# A nanobody against a BlaI/MecI/CopY family regulator

The surface we were covering lay mostly in the target's N-terminal part, where several helices and their adjoining loops offered an exposed tryptophan, a methionine and a scattering of polar groups. The target was a BlaI/MecI/CopY family transcriptional regulator from Eubacteriales. Every structure and binding outcome here was computed, and none was checked by experiment.

Target sequence: MERQIYASEWKIMEYVWTYPGCTLMQIVKAMKEETGWAKSTVTTMVSRMEGKGLLLLSEGDGRAKRIDAAITREDASRAETKSLLDKIYQGSVGLLVSALVENDALPKEEIDELYRILKKAEEKEGDENDV

Starting nanobody: QVKLQESGGGLVQPGGSLRLSCASSVPIIFFDMLGWYRQAPGKQRELVAGILDSGILDYADSVKGRFTISRDDAKNTVFLQMNSLTTEDTAVYYCNAQLFFGSGNRSYWGQGTQVTVSS

Predicted starting complex, target first:
């Protein structure tokens, strides 16, 4: 029963957490700059994200709707961590690491987060064995 | 190294069709977004069509109803079917694949394939 957040949806969540009560057009502009997504695509994403309990849309008085996150960053972070671990465990580690290393563009922050995730999982297993 | 290789470009008459292919050196299920961009002379590069990890298909307004993006995961290939071409579709078309990280995006680009629509 884990709430699944797609990587594409995560980009919108990060914007909404940073700018609570933002409008759809503000999200459209930010996503256009980052990814080139069309307005219709962002509109569809926001609608589906509201339907799955990630976003809350409030009606404006004949103007732009206002958008807030329905879940906290902390709750969503657990889902993101699991998705990364699943990619690692499903045998993509070699391909992922190889592709990132070969391009010399592996973000240090992402490496540090990966390391932290793996160490946390290792400590959890070790603690259980100690008991 | 991630490598993307486009093929299928060329010269075509207005009203004609072309199918672009993009072969990936790694499984395409690996990516969070797959897409096609184009750049016409004197214009900025623009997204033409994309497939998001959620399954949502993204099309530029100028190509809706004429272009279809698709993927074949078994062949690690992304396609762009282009129908009813006009001279305004003349551009270099680039295959693109993206990974989304919490801190940003990682983009991989093909070298591009020329599409020329001319009578």
């Amino acid at each position: 029963m884990e709430r699944q957040i797609y990587a594409s949806e995560w980009k919108i969540m990060e914007y909404v957490w940073t700018y609570p009560g933002c409008t759809l057009m503000q999200i459209v502009k930010a996503m256009k700059e980052e990814t080139g997504w069309a307005k219709s695509t962002v509109t569809t994403m926001v609608s589906r994200m509201e339907g799955k309990g990630l976003l809350l849309l409030s009606e404006g008085d004949g103007r732009a709707k206002r958008i807030d996150a329905a879940i906290t960053r902390e709750d969503a972070s657990r889902a993101e961590t699991k998705s990364l671990l699943d990619k690692i465990y499903q045998g993509s580690v070699g391909l992922l690491v190889s592709a990132l290393v070969e391009n010399d563009a592996l973000p240090k922050e992402e490496i540090d987060e990966l390391y932290r995730i793996l160490k946390k999982a290792e400590e959890k297993e070790g603690d259980e064995n100690d008991v | 190294q991630v490598k993307l290789q486009e093929s299928g470009g060329g010269l075509v008459q207005p009203g004609g069709s072309l199918r672009l292919s993009c072969a990936s050196s790694v499984p395409i299920i690996f990516f969070d977004m797959l897409g096609w961009y184009r750049q016409a002379p004197g214009k900025q590069r623009e997204l033409v069509a994309g497939i998001l990890d959620s399954g949502i298909l993204d099309y530029a307004d100028s190509v809706k109803g004429r272009f279809t993006i698709s993927r074949d995961d078994a062949k690690n290939t992304v396609f762009l079917q282009m129908n009813s071409l006009t001279t305004e579709d003349t551009a270099v078309y680039y295959c693109n694949a993206q990974l989304f990280f919490g801190s940003g995006n990682r983009s991989y680009w093909g070298q591009g394939t020329q599409v020329t629509v001319s009578s």

Numbering ran sequentially along each chain, without an antibody scheme. At the outset, the binder's M33, L47, L52 and F100 gathered around target W37, with CDR2 running across the neighbouring helices. Each step edited the best design so far, which I will call the parent sequence.

## CDR2 along the target's helices

We began with S54R, which appeared strongly detrimental to predicted binding. The binder's S54, in CDR2, had rested against target Y6. With arginine there, no reliable pose emerged, perhaps because the site could not accommodate a long, charged side chain. The starting sequence remained the parent.

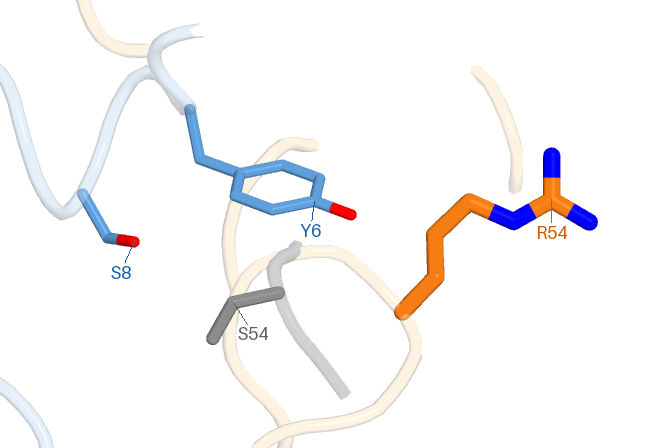
S54R overlaid on the parent's pose near target Y6 and S8, with the old side chain gray, the new one orange and target residues blue. Dashes in these pictures mark polar contacts in a single prediction; the text goes by what most predictions agree on, which may be fewer bonds.

For binding to the target, S54N was predicted to be beneficial. Asparagine kept the contact with target Y6, while the pose shifted and binder L52 left target S8. A compact amide may have fitted this edge better, although no new contact explained the gain. N54 was carried forward.

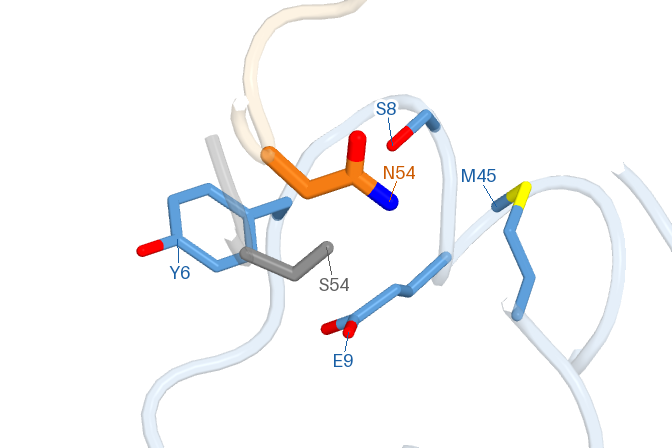
S54N with target Y6, S8, E9 and M45.

Applied to that parent sequence, I56L was computed to be binding-neutral. Both side chains lay against target T44, M45 and R48, so this CDR2 position seemed to tolerate either branching pattern in a hydrophobic residue of that size. The parent kept I56.

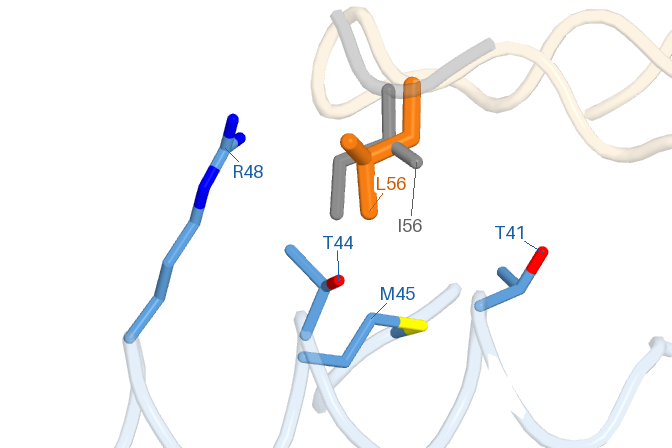
I56L with target T41, T44, M45 and R48.

For Y59R, the model expected binding to fall. The CDR2 tyrosine had only grazed target A38, and arginine found no lasting partner, though binder L52 regained target S8. So small a change in contacts hardly accounted for the decline. Y59 stayed.

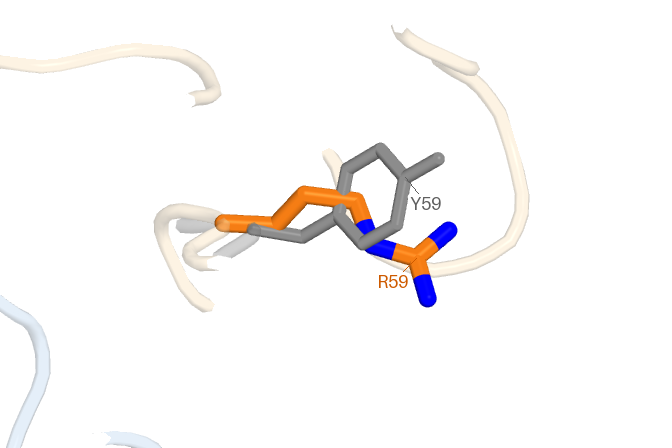
Y59R, with no target residue close enough to draw.

The L57G variant's affinity was estimated to be far lower than the parent sequence's. Leucine and glycine both merely brushed target T41, but the pose moved and framework L47 lost target G36. Glycine loosens a backbone, so I would infer that L57 had helped hold CDR2 in shape. It was retained.

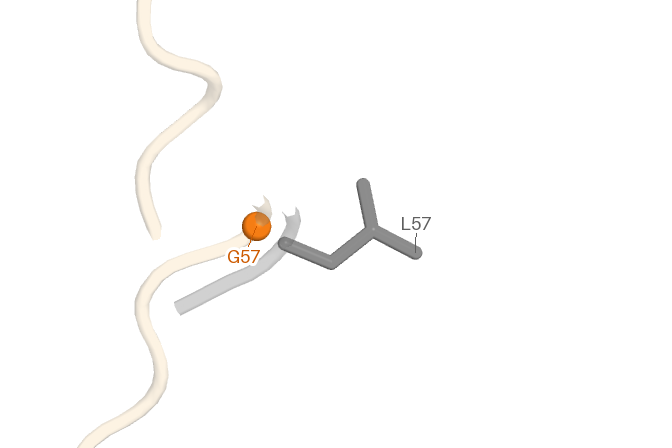
L57G, with no target residue near enough to appear.

## The CDR1 and CDR3 flank

Following F30I+I56G, the target was predicted to be bound far worse than by the parent sequence. F30, in CDR1, had lain against target L96, and I56 against target T44, M45 and R48. The variant had no dependable pose. Stripping away the side chain at 56 was a plausible cause, but the edits came together and neither could be singled out. Both were dropped.

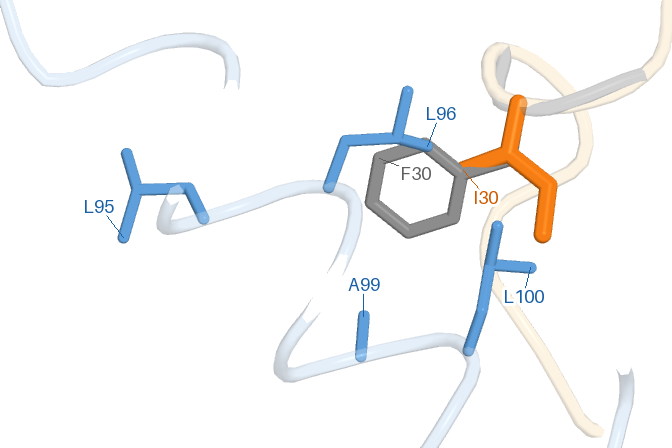
F30I overlaid on the parent's pose, with target L95, L96, A99 and L100.

S103R+R106I, both in CDR3, appeared beneficial to predicted binding. S103 had lacked a steady partner, whereas R103 lightly touched target E110. Position 106 exchanged target P107 for A99 and L106, and the pose shifted. An arginine near acidic residues and an isoleucine against nonpolar ones both made chemical sense, but we could not divide the credit. The pair entered the parent sequence.

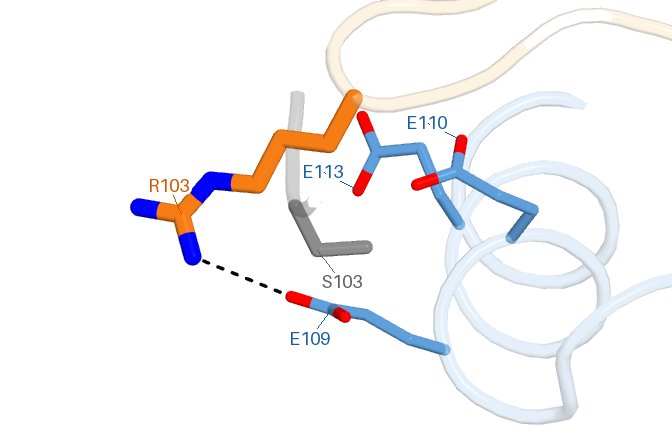
S103R with target E109, E110 and E113.

For binding to the target, G102R was predicted to be harmful. This CDR3 glycine had skimmed target W10, K11, E14 and E110. Arginine packed against W10 and E80, hydrogen-bonded to S77 and, through its backbone, to E110, and formed a salt bridge with E113. Binder F30 also picked up target S92. These additions did not explain the loss; possibly the loop needed glycine's flexibility. G102 remained.

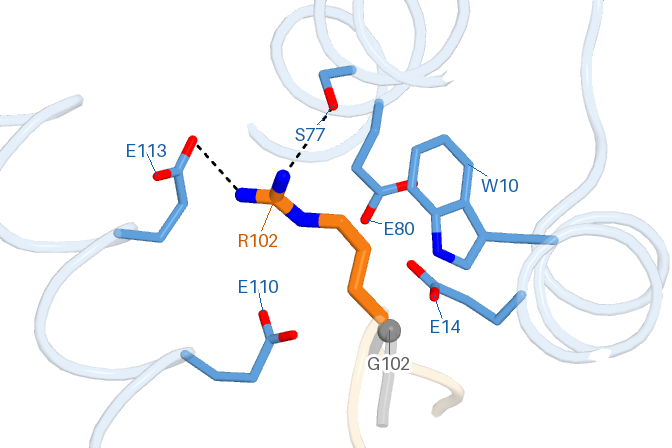
G102R with target W10, E14, S77, E80, E110 and E113.

## The hydrophobic centre and its rim

Applied to the parent sequence, L52R strongly disfavored binding in the prediction. The CDR2 leucine had nestled against target W37 and M45, and with arginine the complex could not be placed with confidence. Burying a charge against these nonpolar side chains was probably too costly. We kept L52.

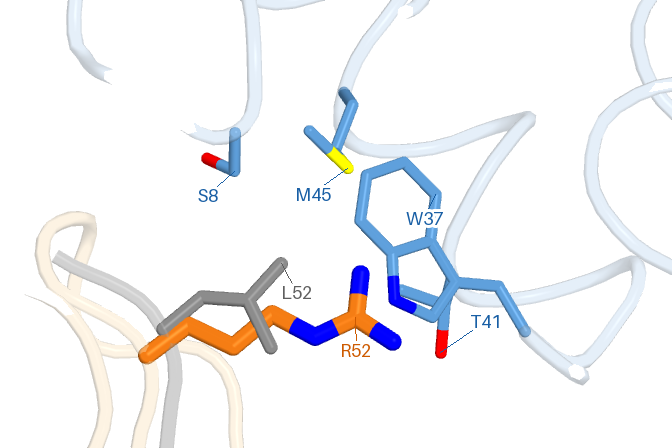
L52R with target S8, W37, T41 and M45.

For F30S, the model expected binding to rise. By now the CDR1 phenylalanine lay against target L95, and serine made no persistent contact at all. The lost packing did not explain the gain, though a small polar residue may have let the rest of the binder settle more easily. S30 joined the parent sequence.

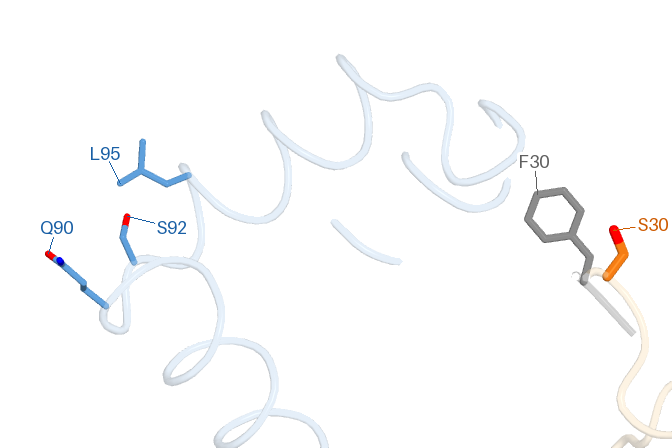
F30S with target Q90, S92 and L95.

## The polar contacts of CDR2 and CDR3

The N54F variant's affinity was estimated to be much lower than the parent sequence's. Asparagine had touched target Y6, while phenylalanine also reached E9, M45 and R48. Notice that broader contact did not mean a better fit: the ring may have crowded the site or shielded charged groups from water. N54 stayed.

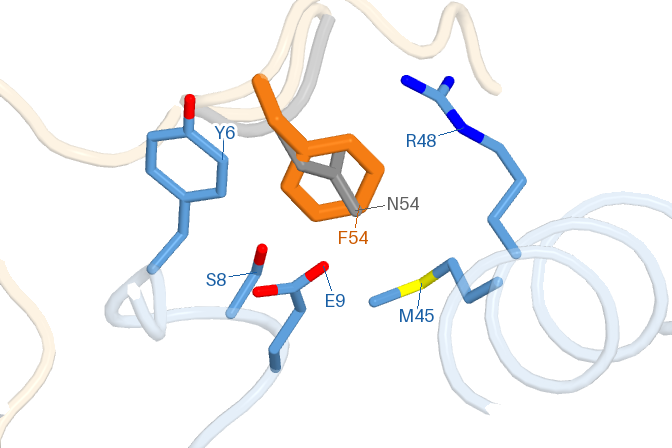
N54F, with the old binder overlaid on the new pose, beside target Y6, S8, E9, M45 and R48.

Following D53W, the target was expected to be bound far worse than by the parent sequence. This CDR2 aspartate had packed on target Y6 and hydrogen-bonded to the backbone of A7 and S8 and to the S8 side chain. A carboxylate suits the exposed backbone amides at the start of a helix. Tryptophan could not play that role, which probably explained why no convincing pose was found. D53 was kept.

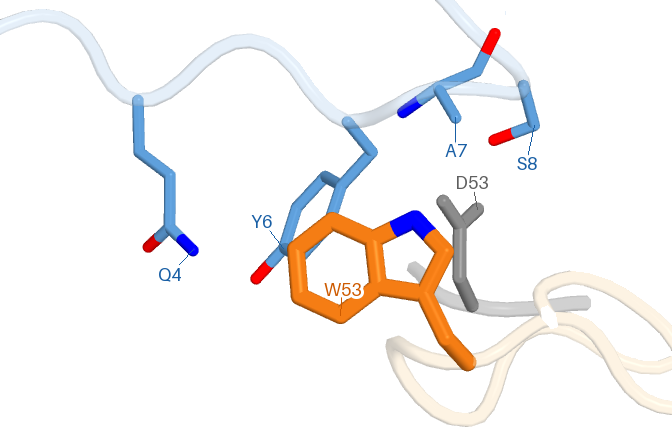
D53W overlaid on the parent's pose, with target Q4, Y6, A7 and S8.

N105Y appeared detrimental to predicted binding. In CDR3, the old and new side chains alike made only glancing contact with target K11 and E34. The ring added bulk without finding a partner, but the contacts gave no clear reason for the drop. The parent retained N105.

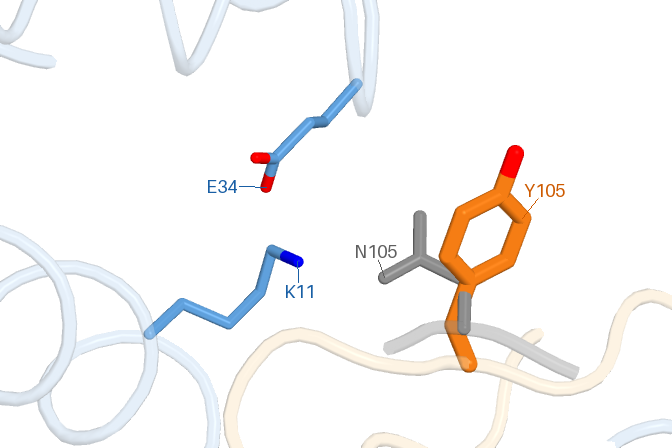
N105Y, with the old binder overlaid on the new pose, beside target K11 and E34.

For binding to the target, D58W+N105S was predicted to be very harmful. D58, in CDR2, had packed against target W37 and T41, hydrogen-bonding to T41 and to the backbone of A38, while N105 had only brushed target K11 and E34. No trustworthy pose remained. I would suspect the loss of the aspartate's hydrogen bonds, though neither edit was tested alone. Neither was kept.

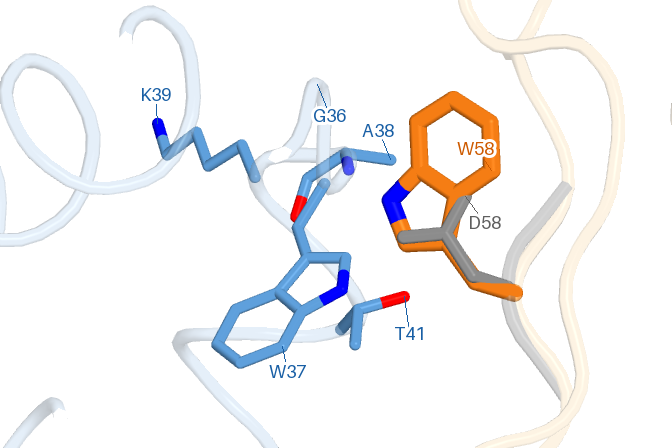
D58W overlaid on the parent's pose, with target G36, W37, A38, K39 and T41.

Applied to the parent sequence, N54R was computed to disfavor binding sharply. Position 54 left target Y6 and only grazed Q90, which binder I29 now contacted too. Binder L47 lost target G36, and I56 lost T44 and M45. As with the earlier arginine and the phenylalanine, a large side chain seemed to fit poorly here. N54 remained.

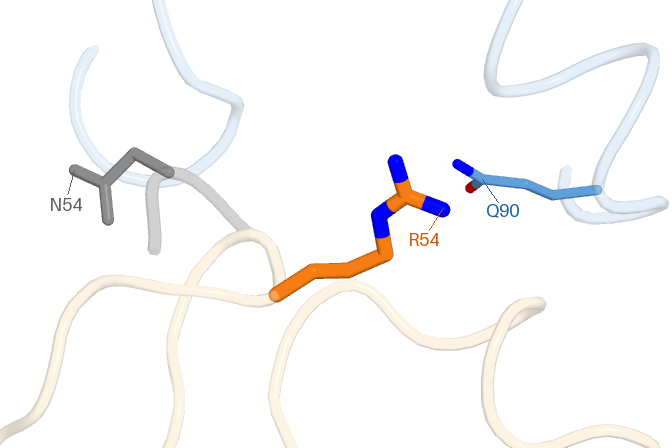
N54R, with the old binder overlaid on the new pose, beside target Q90.

For D53Y, the model expected binding to fall steeply. The aspartate had been holding target Y6, A7 and S8, and with tyrosine the pose became uncertain. As with tryptophan, an aromatic ring apparently could not replace a small hydrogen-bond acceptor. The parent was unchanged.

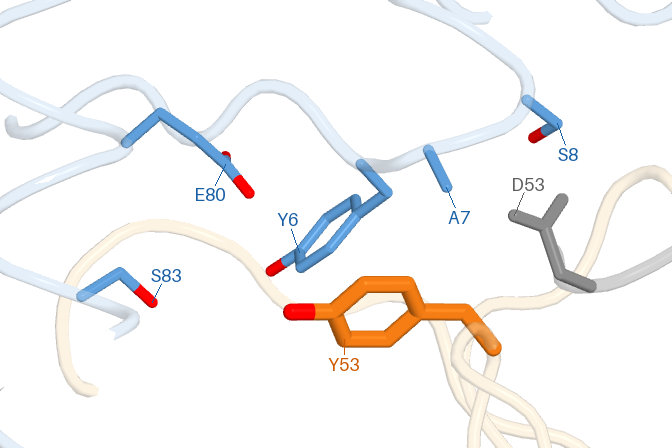
D53Y with target Y6, A7, S8, E80 and S83.

## The interface as a whole

The best design carried F30S+S54N+S103R+R106I. Its predicted binding was far better than that of the starting nanobody, and its interface was modelled with confidence.

Final sequence: QVKLQESGGGLVQPGGSLRLSCASSVPIISFDMLGWYRQAPGKQRELVAGILDNGILDYADSVKGRFTISRDDAKNTVFLQMNSLTTEDTAVYYCNAQLFFGRGNISYWGQGTQVTVSS

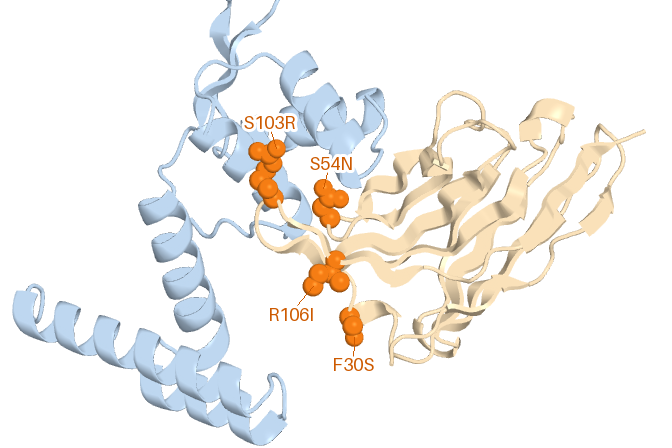
The final complex, with the target pale blue, the binder pale orange and the side chains that differ from the start as orange spheres.

So what did this target want? The predictions favored a nonpolar centre, with binder M33, L47, L52 and F100 around target W37, and isoleucine or leucine at 56 against T44, M45 and R48. They favored aspartate at 53 for target A7 and S8 and, less directly, at 58 for A38 and T41, with a compact asparagine at 54 beside Y6. Framework Y37 and K64, never edited, added hydrogen bonds to target T35 and S40.

At the rim, they favored serine over phenylalanine at 30, and R103 together with I106. In the final model, R103 lay along target E14, Y15 and E34, with a salt bridge to E34 and a backbone hydrogen bond to K11.

The predictions argued against charge at 52, aromatic rings at 53 and 105, bulk at 54, glycine at 57, and arginine at 59 or 102. At both 54 and 102, a larger side chain touched more of the target and was still expected to bind worse.